Mutating an antibody Fv against a fungal ABM domain protein

The target was an ABM domain-containing protein from Dacrymycetaceae.

Target sequence: MASNPSEIKGTSIHLIAQMTAKPGQAEAILKHLKNVQVNAHSDNEPGCNRYDVVRYEDHFAVIENYSTQGDVDIHMASEQFKAFAAEVESLTVPGTFILKFFGET

Starting Fv, numbered sequentially along each chain: VH: EVQLVESGGGLVQPGGSLRLSCAASGFYMQIHPMSWVRQAPGKGLEWVSLIRPTESPTYADSVKGRFIISRDNSKNTLYLQMNSLRAEDTAVYYCARTGMSDALDVWGQGTTVTVSS VL: DIQLTQSPSFLSASVGDRVTITCRASQGIGSYLAWYQQKPGKAPKLLIYGASKLESGVPSRFSGSGSGTEFKLTISSLQPEDFATYYCQQTKKSSPSTFGQGTRLEIK

This is the structural model for those sequences.
């Protein structure tokens, strides 16, 4: 897996984000991820091809695909993502917020 | 607690080089755009550079070709490599996190760079 | 590049006064305008983002308004701790970021 999106060259970028909610914080995470998803599925992010929020108990994953590196930057510059990004460390169990980047085969 | 701490400032001769560091704590730097902003003695703020999560940089015209912004996400640390330094680069250098509406919502305390013969 | 011009460059006012600082952009920037406060020897502090949105922890006496090319920062009732220099910044994504020249506010 790649640690940074810049390592993926010549293909679309697949991203798997994972996190575990602190006790009592799962609904706050879900609210953020749904807000991010709504924007990712909109005309604001034409290069976001997938944004699927999945969950088991306090464990969340987001399965994502972007056409280009620029589309990842557009996604992470959205107001909804920035609002989430500012709270990630306070809402998640330390060490459990992980981003994994993959190229298309 | 969210913090940014700059280091690496000092006295350097014109034409010299210096690397600034900015250590982040309390947030994951990887998912935020990060900026360098400088302030010359007695002067206003001047934006210097931005790096995005894909590590795509942008620069002020005054530093293009001389300064290189980078980061190491495994160390949660931002860098500014400053080459071919000039007297007019003398300033306090701040690192800052880009937040809502692309405003700079977290700032470090600054590190001082003095370029003098 | 987008030029920002602040007015006035220097302002002296009394505790309790209403103060307005203007920032004008050389071209339209929508609402991509931030306001910062900087006290002597300190880093700048974000007050307002998106032209009119108050940053968390900033006193409600601070407010921002405007869009396009003309923006204002208002302090509704000046307090002694508001002695500082104020900067506007344009954050429009298609342009290099720029700051206004600053407005120094002194309390009488």
């Amino acid at each position: 897996m790649a640690s940074n999106p810049s390592e993926i060259k010549g293909t679309s970028i697949h991203l798997i984000a994972q996190m575990t909610a602190k006790p009592g914080q799962a609904e706050a995470i879900l609210k953020h991820l749904k807000n991010v998803q709504v924007n990712a599925h909109s005309d604001n992010e034409p290069g976001c091809n997938r944004y699927d929020v999945v969950r088991y108990e306090d464990h969340f994953a987001v399965i994502e695909n972007y056409s280009t590196q620029g589309d990842v930057d557009i996604h992470m510059a959205s107001e909804q993502f920035k609002a989430f990004a500012a709270e990630v460390e306070s809402l998640t169990v330390p060490g459990t917020f992980i981003l994994k980047f993959f190229g298309e085969t | 607690e969210v913090q940014l701490v700059e280091s690496g400032g000092g006295l350097v001769q014109p034409g010299g080089s210096l690397r600034l560091s900015c250590a982040a704590s309390g947030f994951y730097m990887q998912i935020h755009p990060m900026s360098w902003v400088r302030q010359a003695p007695g002067k206003g703020l001047e934006w210097v550079s931005l790096i995005r999560p894909t590590e795509s940089p942008t620069y002020a015209d005054s530093v293009k070709g001389r300064f290189i912004i980078s980061r190491d996400n495994s160390k949660n640390t931002l860098y500014l490599q400053m080459n071919s330094l000039r007297a007019e680069d003398t300033a306090v250098y701040y690192c800052a996190r880009t937040g809502m509406s692309d405003a700079l919502d977290v700032w470090g305390q600054g590190t001082t760079v003095t370029v003098s013969s | 590049d987008i030029q920002l011009t602040q007015s006035p460059s220097f302002l002296s006012a009394s505790v309790g006064d209403r103060v307005t600082i203007t920032c004008r952009a050389s071209q339209g920037i929508g609402s991509y305008l931030a306001w910062y406060q900087q006290k002597p020897g300190k880093a700048p502090k974000l007050l307002i983002y998106g032209a009119s949105k108050l940053e968390s922890g900033v006193p409600s006496r601070f407010s921002g308004s405007g869009s396009g090319t003309e923006f204002k920062l208002t302090i509704s009732s000046l307090q002694p701790e508001d002695f500082a220099t104020y900067y506007c910044q344009q954050t429009k994504k298609s342009s290099p970021s720029t700051f206004g020249q600053g407005t120094r506010l002194e309390i009488k």

All structures and effects on binding described here were computed predictions, not measurements.

The first design carried heavy-chain G26N+T54F+S101D. Gly26 had grazed target Glu89, Thr54 had nestled among target Pro5, Gln69, Val72 and Asp73, hydrogen-bonding to the last, and Ser101 had hydrogen-bonded to target Glu79. With these installed, the binder was predicted to be far inferior to the starting Fv, which remained the incumbent. No reliable pose emerged. Phenylalanine lacks threonine's hydroxyl, and aspartate would put negative charge near Glu79, so either could have contributed.

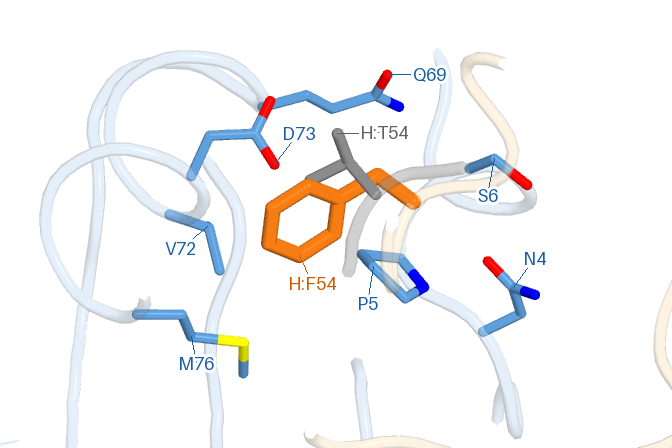
Heavy-chain T54F near target Pro5, Gln69, Val72 and Asp73, with the old side chain gray, the new one orange and target residues blue. Only one of the repeated predictions is pictured each time, with dashes for its possible hydrogen bonds; only those that persist from model to model count as bonds in the text.

Next came heavy-chain Y28F+M100Q. Tyr28, in CDR-H1, had rested against target Val88, Glu89 and Phe97, and Met100, in CDR-H3, against target Glu79, Lys82 and Ala83. The modelled association deteriorated sharply. Phe28 kept Phe97 and made a backbone hydrogen bond to Glu89 but lost Val88. Gln100 lost Glu79, and the backbone bond from heavy-chain Gly99 to Lys82 disappeared. Both loops had changed, leaving the cause ambiguous.

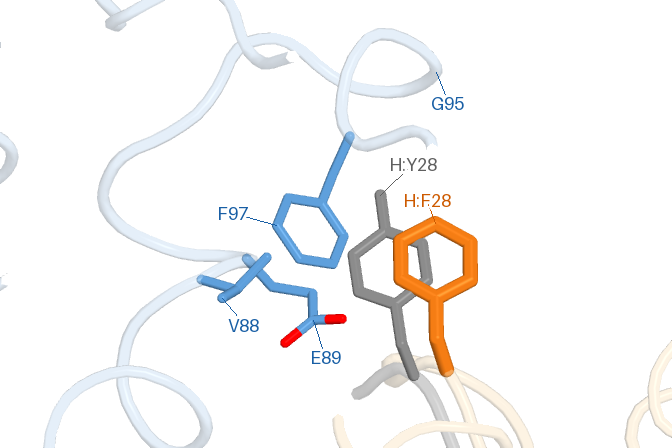
Heavy-chain Y28F beside target Val88, Glu89 and Phe97.

Heavy-chain Y28K+P53R+R97T replaced that same tyrosine, a CDR-H2 proline lying against target Met76, and an arginine that only brushed target Ala86. Predicted binding was much worse than the incumbent's, and the complex could not be placed with confidence. Long, charged side chains plausibly suited neither of the largely nonpolar spots held by the tyrosine and proline.

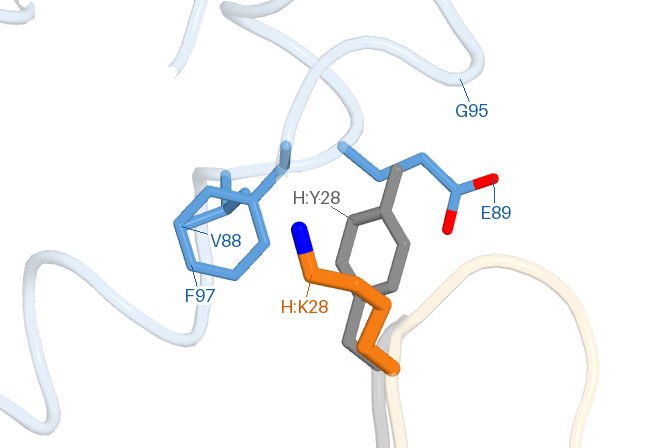
Heavy-chain Y28K laid onto the earlier design's pose, with target Val88, Glu89 and Phe97.

In heavy-chain F27L+Y28A+S101G, the mutations fell on Phe27, whose backbone had bonded to target Glu89, on the adjacent aromatic ring, and on the serine bonded to target Glu79. Computed affinity went down. Leu27 leaned on Glu89, Ala28 retained only target Phe97, and Gly101 had no lasting contact. Heavy-chain Gln30 traded its bond to target Ser3 for contact with Leu99, while heavy-chain Thr54 and Gly99 lost backbone bonds. Alanine may have been too small to cover the tyrosine's patch.

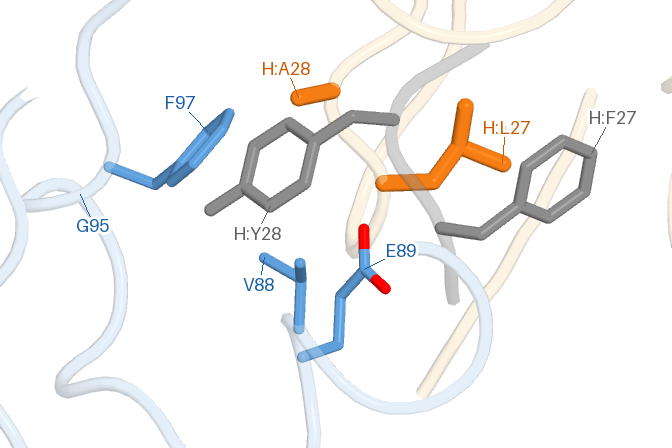
Heavy-chain Y28A and F27L near target Val88, Glu89 and Phe97.

Another design introduced heavy-chain Q30R+T98I+S101R. Gln30 had bonded to the backbone of target Ser3, Thr98 had skimmed target Lys82, and Ser101 had engaged target Glu79. The predicted consequence was roughly preserved binding, and the incumbent stayed. Arg30 lay against target Leu99, Ile98 remained peripheral, and Arg101 kept the backbone bond to Glu79 while adding packing and a salt bridge. Gains may have offset losses, or the exposed charge pair may have been worth little, since pairing charges costs them some hydration.

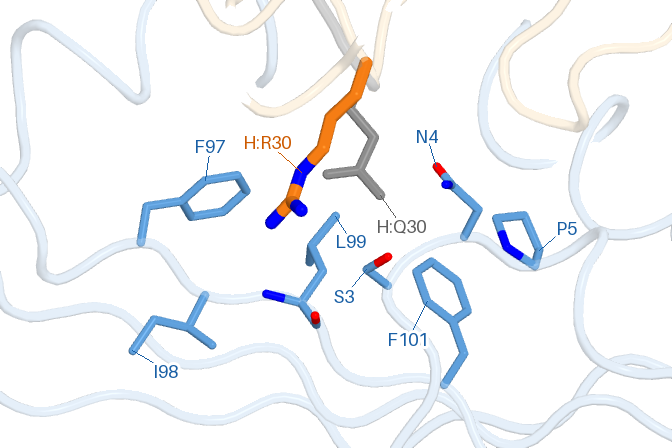
Heavy-chain Q30R near target Ser3, Phe97, Leu99 and Phe101.

Heavy-chain P53L+S101D altered the proline on target Met76 and the serine at target Glu79. With this pair installed, the binder was expected to be greatly inferior. It had no dependable pose. Leucine kept the nonpolar character but gave up proline's compact, rigid ring, and aspartate again risked repulsion from Glu79. Their effects could not be separated.

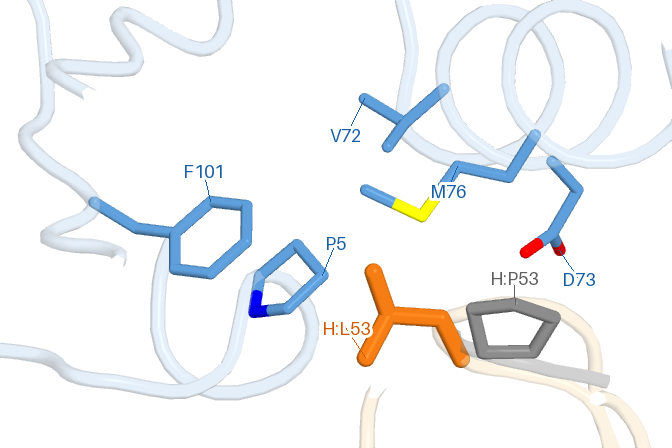
Heavy-chain P53L near target Val72, Asp73 and Met76.

Heavy-chain M100Q was then tried alone, replacing the methionine that lay along target Glu79, Lys82 and Ala83. Association seemed to deteriorate severely in the prediction. Glutamine retained only Ala83. The two side chains are similar in length, so polarity was the likely problem: methionine can cover the hydrocarbon stems of charged helix residues, whereas an amide needs hydrogen-bond partners. This mutation could by itself have explained the result for Y28F+M100Q.

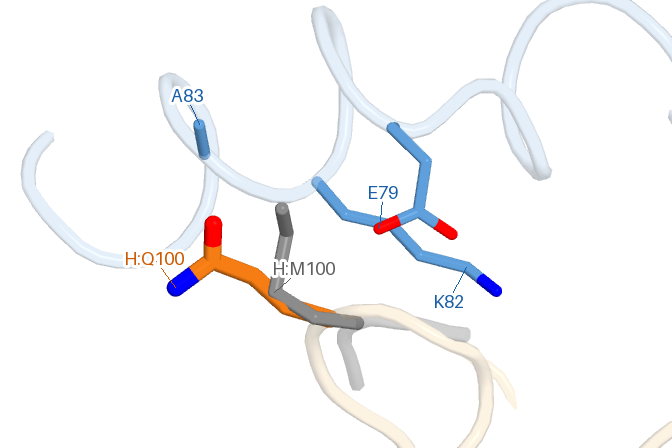
Heavy-chain M100Q beside target Glu79, Lys82 and Ala83.

The following design carried heavy-chain I31L+S56R. Ile31 had sat against target Phe81, Ala85 and Phe97, while Ser56 had scarcely reached target Asp73. Predicted binding was better than the incumbent's, and both mutations were carried forward. Leu31 kept the hydrophobic contacts and also reached target Val88, while Arg56 formed a salt bridge with Asp73. Better shape fit, charge pairing or both apparently outweighed the loss of heavy-chain Gln30's bond to target Ser3 and heavy-chain Thr54's backbone bond to Asp73.

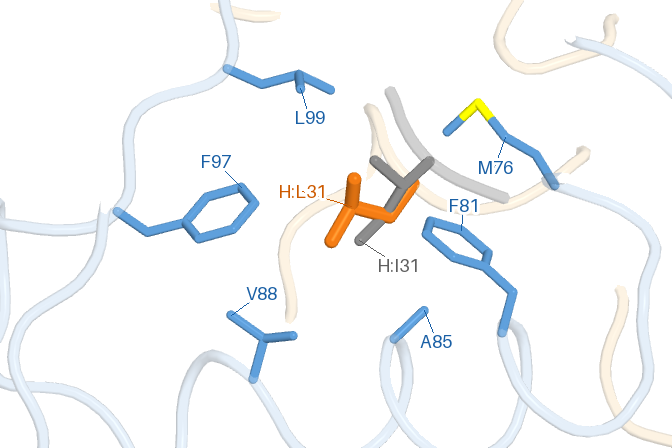
Heavy-chain I31L among target Phe81, Ala85, Val88 and Phe97.

Heavy-chain Y28F+T58H+S101G changed the tyrosine over target Val88, Glu89 and Phe97, a threonine with no regular target contact, and the serine bonded to target Glu79. Computed affinity went up, making this the incumbent. Phe28 preserved the tyrosine's packing, His58 stayed clear of the target, and Gly101 kept the backbone bond to Glu79, although heavy-chain Asp102 now sat near that like charge. Both hydroxyls at 28 and 101 looked dispensable, but the contacts did not explain the gain. Y28F and S101G had each appeared in a poorer design, which showed why grouped mutations are hard to judge individually.

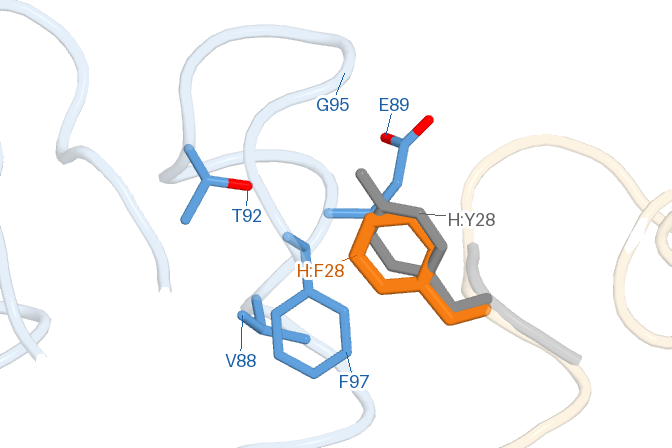
Heavy-chain Y28F beside target Val88, Glu89 and Phe97.

The single mutation heavy-chain L31W replaced the leucine seated against target Phe81, Ala85 and Phe97. The predicted consequence was greatly weakened binding. No trustworthy pose remained. Tryptophan is hydrophobic too, so its bulk was probably more than a site suited to isoleucine and leucine could hold.

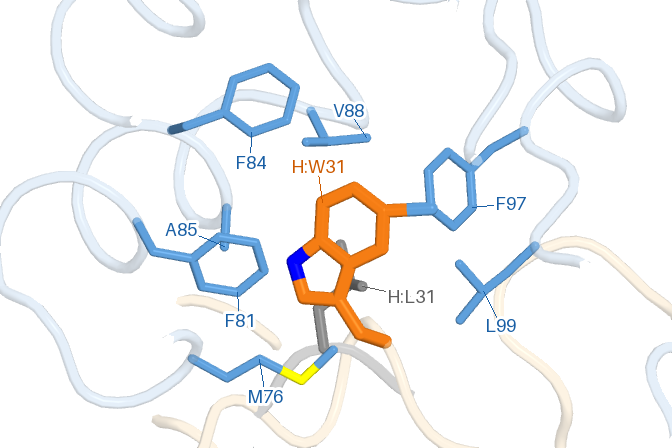
Heavy-chain L31W among target Met76, Phe81, Ala85 and Phe97.

Heavy-chain F27W+L31F+G101K changed the same leucine, a phenylalanine now only grazing target Glu89, and the glycine whose backbone bonded to target Glu79. With these installed, the binder was predicted to be much poorer, and its placement was uncertain. Another ring at 31 fitted the crowding explanation, although the other mutations could have contributed.

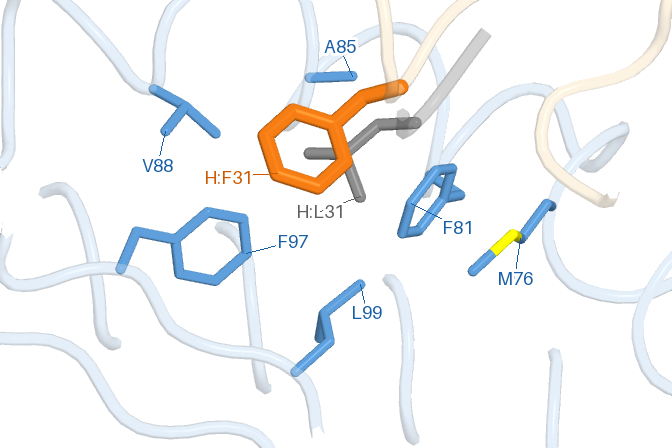
Heavy-chain L31F among target Met76, Phe81, Ala85 and Phe97.

In heavy-chain G26Q+R56K+D102S, the glycine had been marginally in contact with target Glu89, while Arg56 and Asp102 had formed salt bridges with target Asp73 and Lys82, respectively. The modelled association deteriorated greatly, leaving no credible pose. Serine removed the charge facing Lys82, lysine offered less reach and fewer hydrogen-bond donors than arginine, and replacing glycine may have strained CDR-H1. Any of these could have mattered.

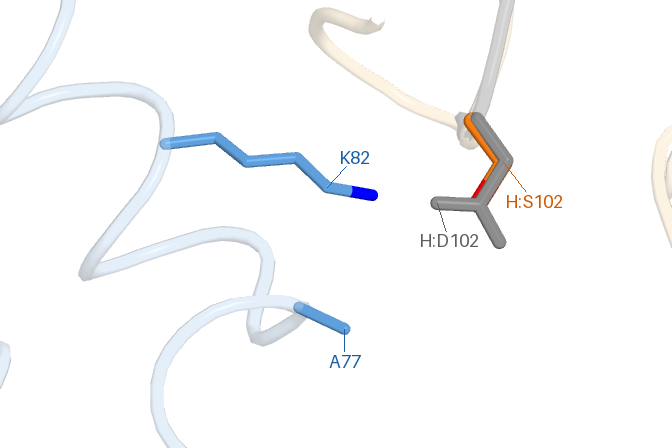
Heavy-chain D102S laid onto the earlier design's pose, with target Ala77 and Lys82.

Heavy-chain P33A changed a CDR-H1 proline that had made no sustained contact with the target. Predicted binding was better than the incumbent's, and the mutation was kept. Alanine made no such contact either, so the interface offered no direct explanation. Releasing proline's backbone constraint may have helped the neighbouring binding residues settle.

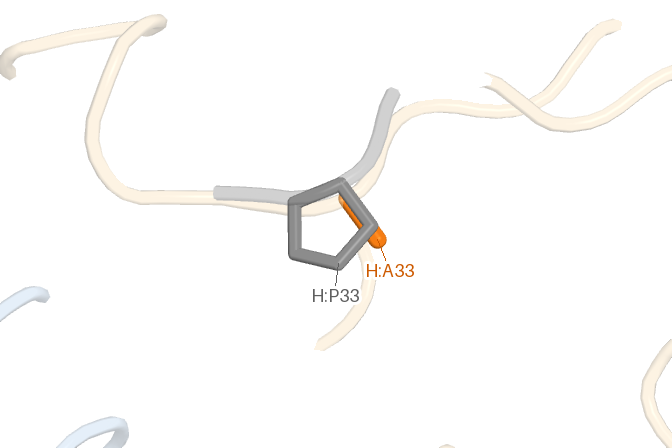
Heavy-chain P33A, with no target residue close enough to be drawn.

Heavy-chain P53F+G99F put aromatic rings in place of the proline on target Met76 and the glycine whose backbone bonded to target Lys82. Computed affinity went down steeply. Phe53 still touched Met76, Phe99 met target Ala86, and heavy-chain Thr54 gained target Gln69. However, the backbone bond vanished and heavy-chain Met100 lost Lys82, suggesting that the added bulk displaced CDR-H3.

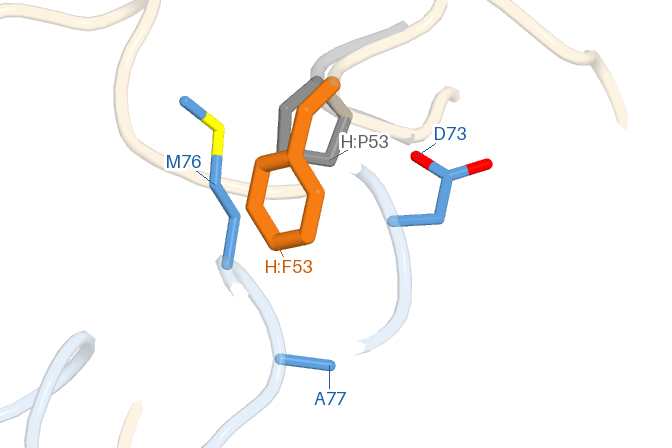
Heavy-chain P53F near target Asp73, Met76 and Ala77.

Heavy-chain F28P+G99A+G101E replaced the ring over target Val88, Glu89 and Phe97 and the glycines bonded through their backbones to target Lys82 and Glu79. The expected consequence was much weaker binding. Pro28 kept only Val88, Ala99 hardly reached Lys82, and Glu101 retained its backbone bond but set a negative charge beside Glu79. Lost packing, a lost bond and repulsion were all plausible causes.

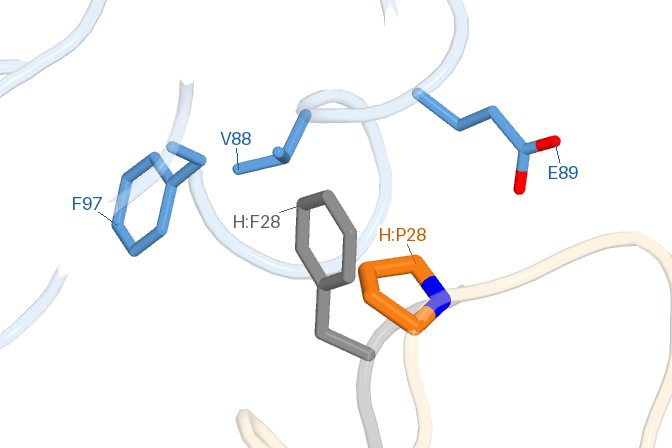
Heavy-chain F28P near target Val88, Glu89 and Phe97.

Heavy-chain G26V+D102N changed the glycine at the fringe of target Glu89 and the aspartate that paired with target Lys82 while lying near Glu79. With both installed, the binder was predicted to be inferior. Val26 stayed marginal, Asn102 made a neutral hydrogen bond to Lys82, and heavy-chain Met100 lost its packing there. The salt bridge may have been worth more than relief from repulsion, though valine could also have strained its loop.

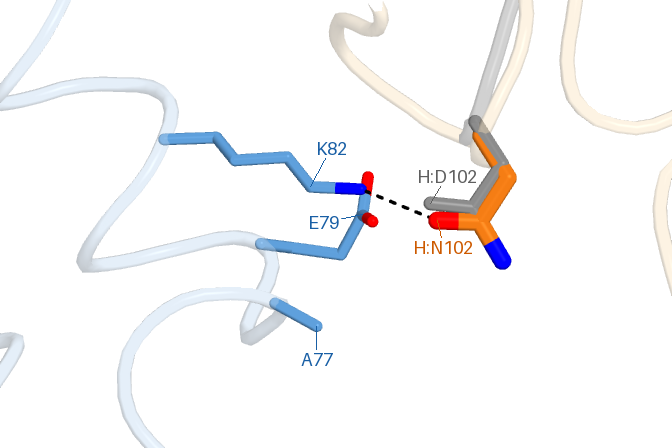
Heavy-chain D102N near target Ala77, Glu79 and Lys82.

The best design overall carried heavy-chain Y28F+I31L+P33A+S56R+T58H+S101G, with the light-chain sequence unchanged. It had a confidently modelled interface and was predicted to bind far better than the starting Fv.

Its sequence was: VH: EVQLVESGGGLVQPGGSLRLSCAASGFFMQLHAMSWVRQAPGKGLEWVSLIRPTERPHYADSVKGRFIISRDNSKNTLYLQMNSLRAEDTAVYYCARTGMGDALDVWGQGTTVTVSS VL: DIQLTQSPSFLSASVGDRVTITCRASQGIGSYLAWYQQKPGKAPKLLIYGASKLESGVPSRFSGSGSGTEFKLTISSLQPEDFATYYCQQTKKSSPSTFGQGTRLEIK

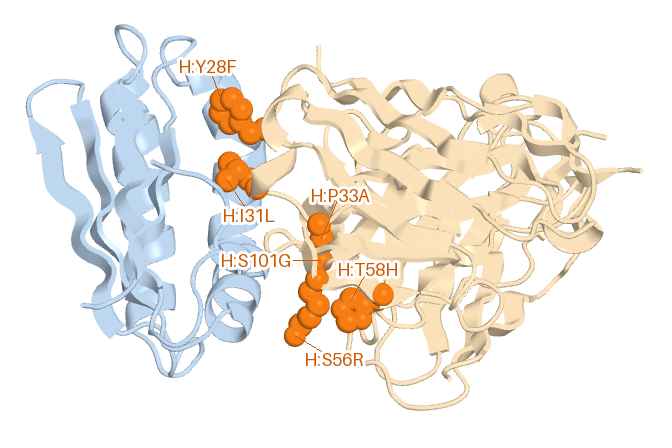
The whole final complex, with the target pale blue, the binder pale orange and side chains that differ from the start as orange spheres.

The predictions favored heavy-chain loops fitted closely to the target's helical face. Target Phe81, Ala85, Val88 and loop residue Phe97 suited an aromatic ring at heavy-chain 28 and a medium aliphatic side chain at 31. Target Asp73 suited a hydrogen bond from heavy-chain Thr54 and a positive charge at 56, with compact heavy-chain Pro53 against Met76. Around target Glu79, Lys82 and Ala83, the favored heavy-chain residues were methionine at 100, glycines making backbone bonds at 99 and 101, and aspartate at 102. Away from the contacts, alanine was preferred to proline at heavy-chain 33.

The clearest things to avoid were heavy-chain tryptophan at 31 and glutamine at 100, each tested alone. On weaker evidence from grouped mutations, the predictions also disfavored acidic residues at heavy-chain 101, nonaromatic ones at 28, larger ones at 26, 53 and 99, and loss of the charge at 102.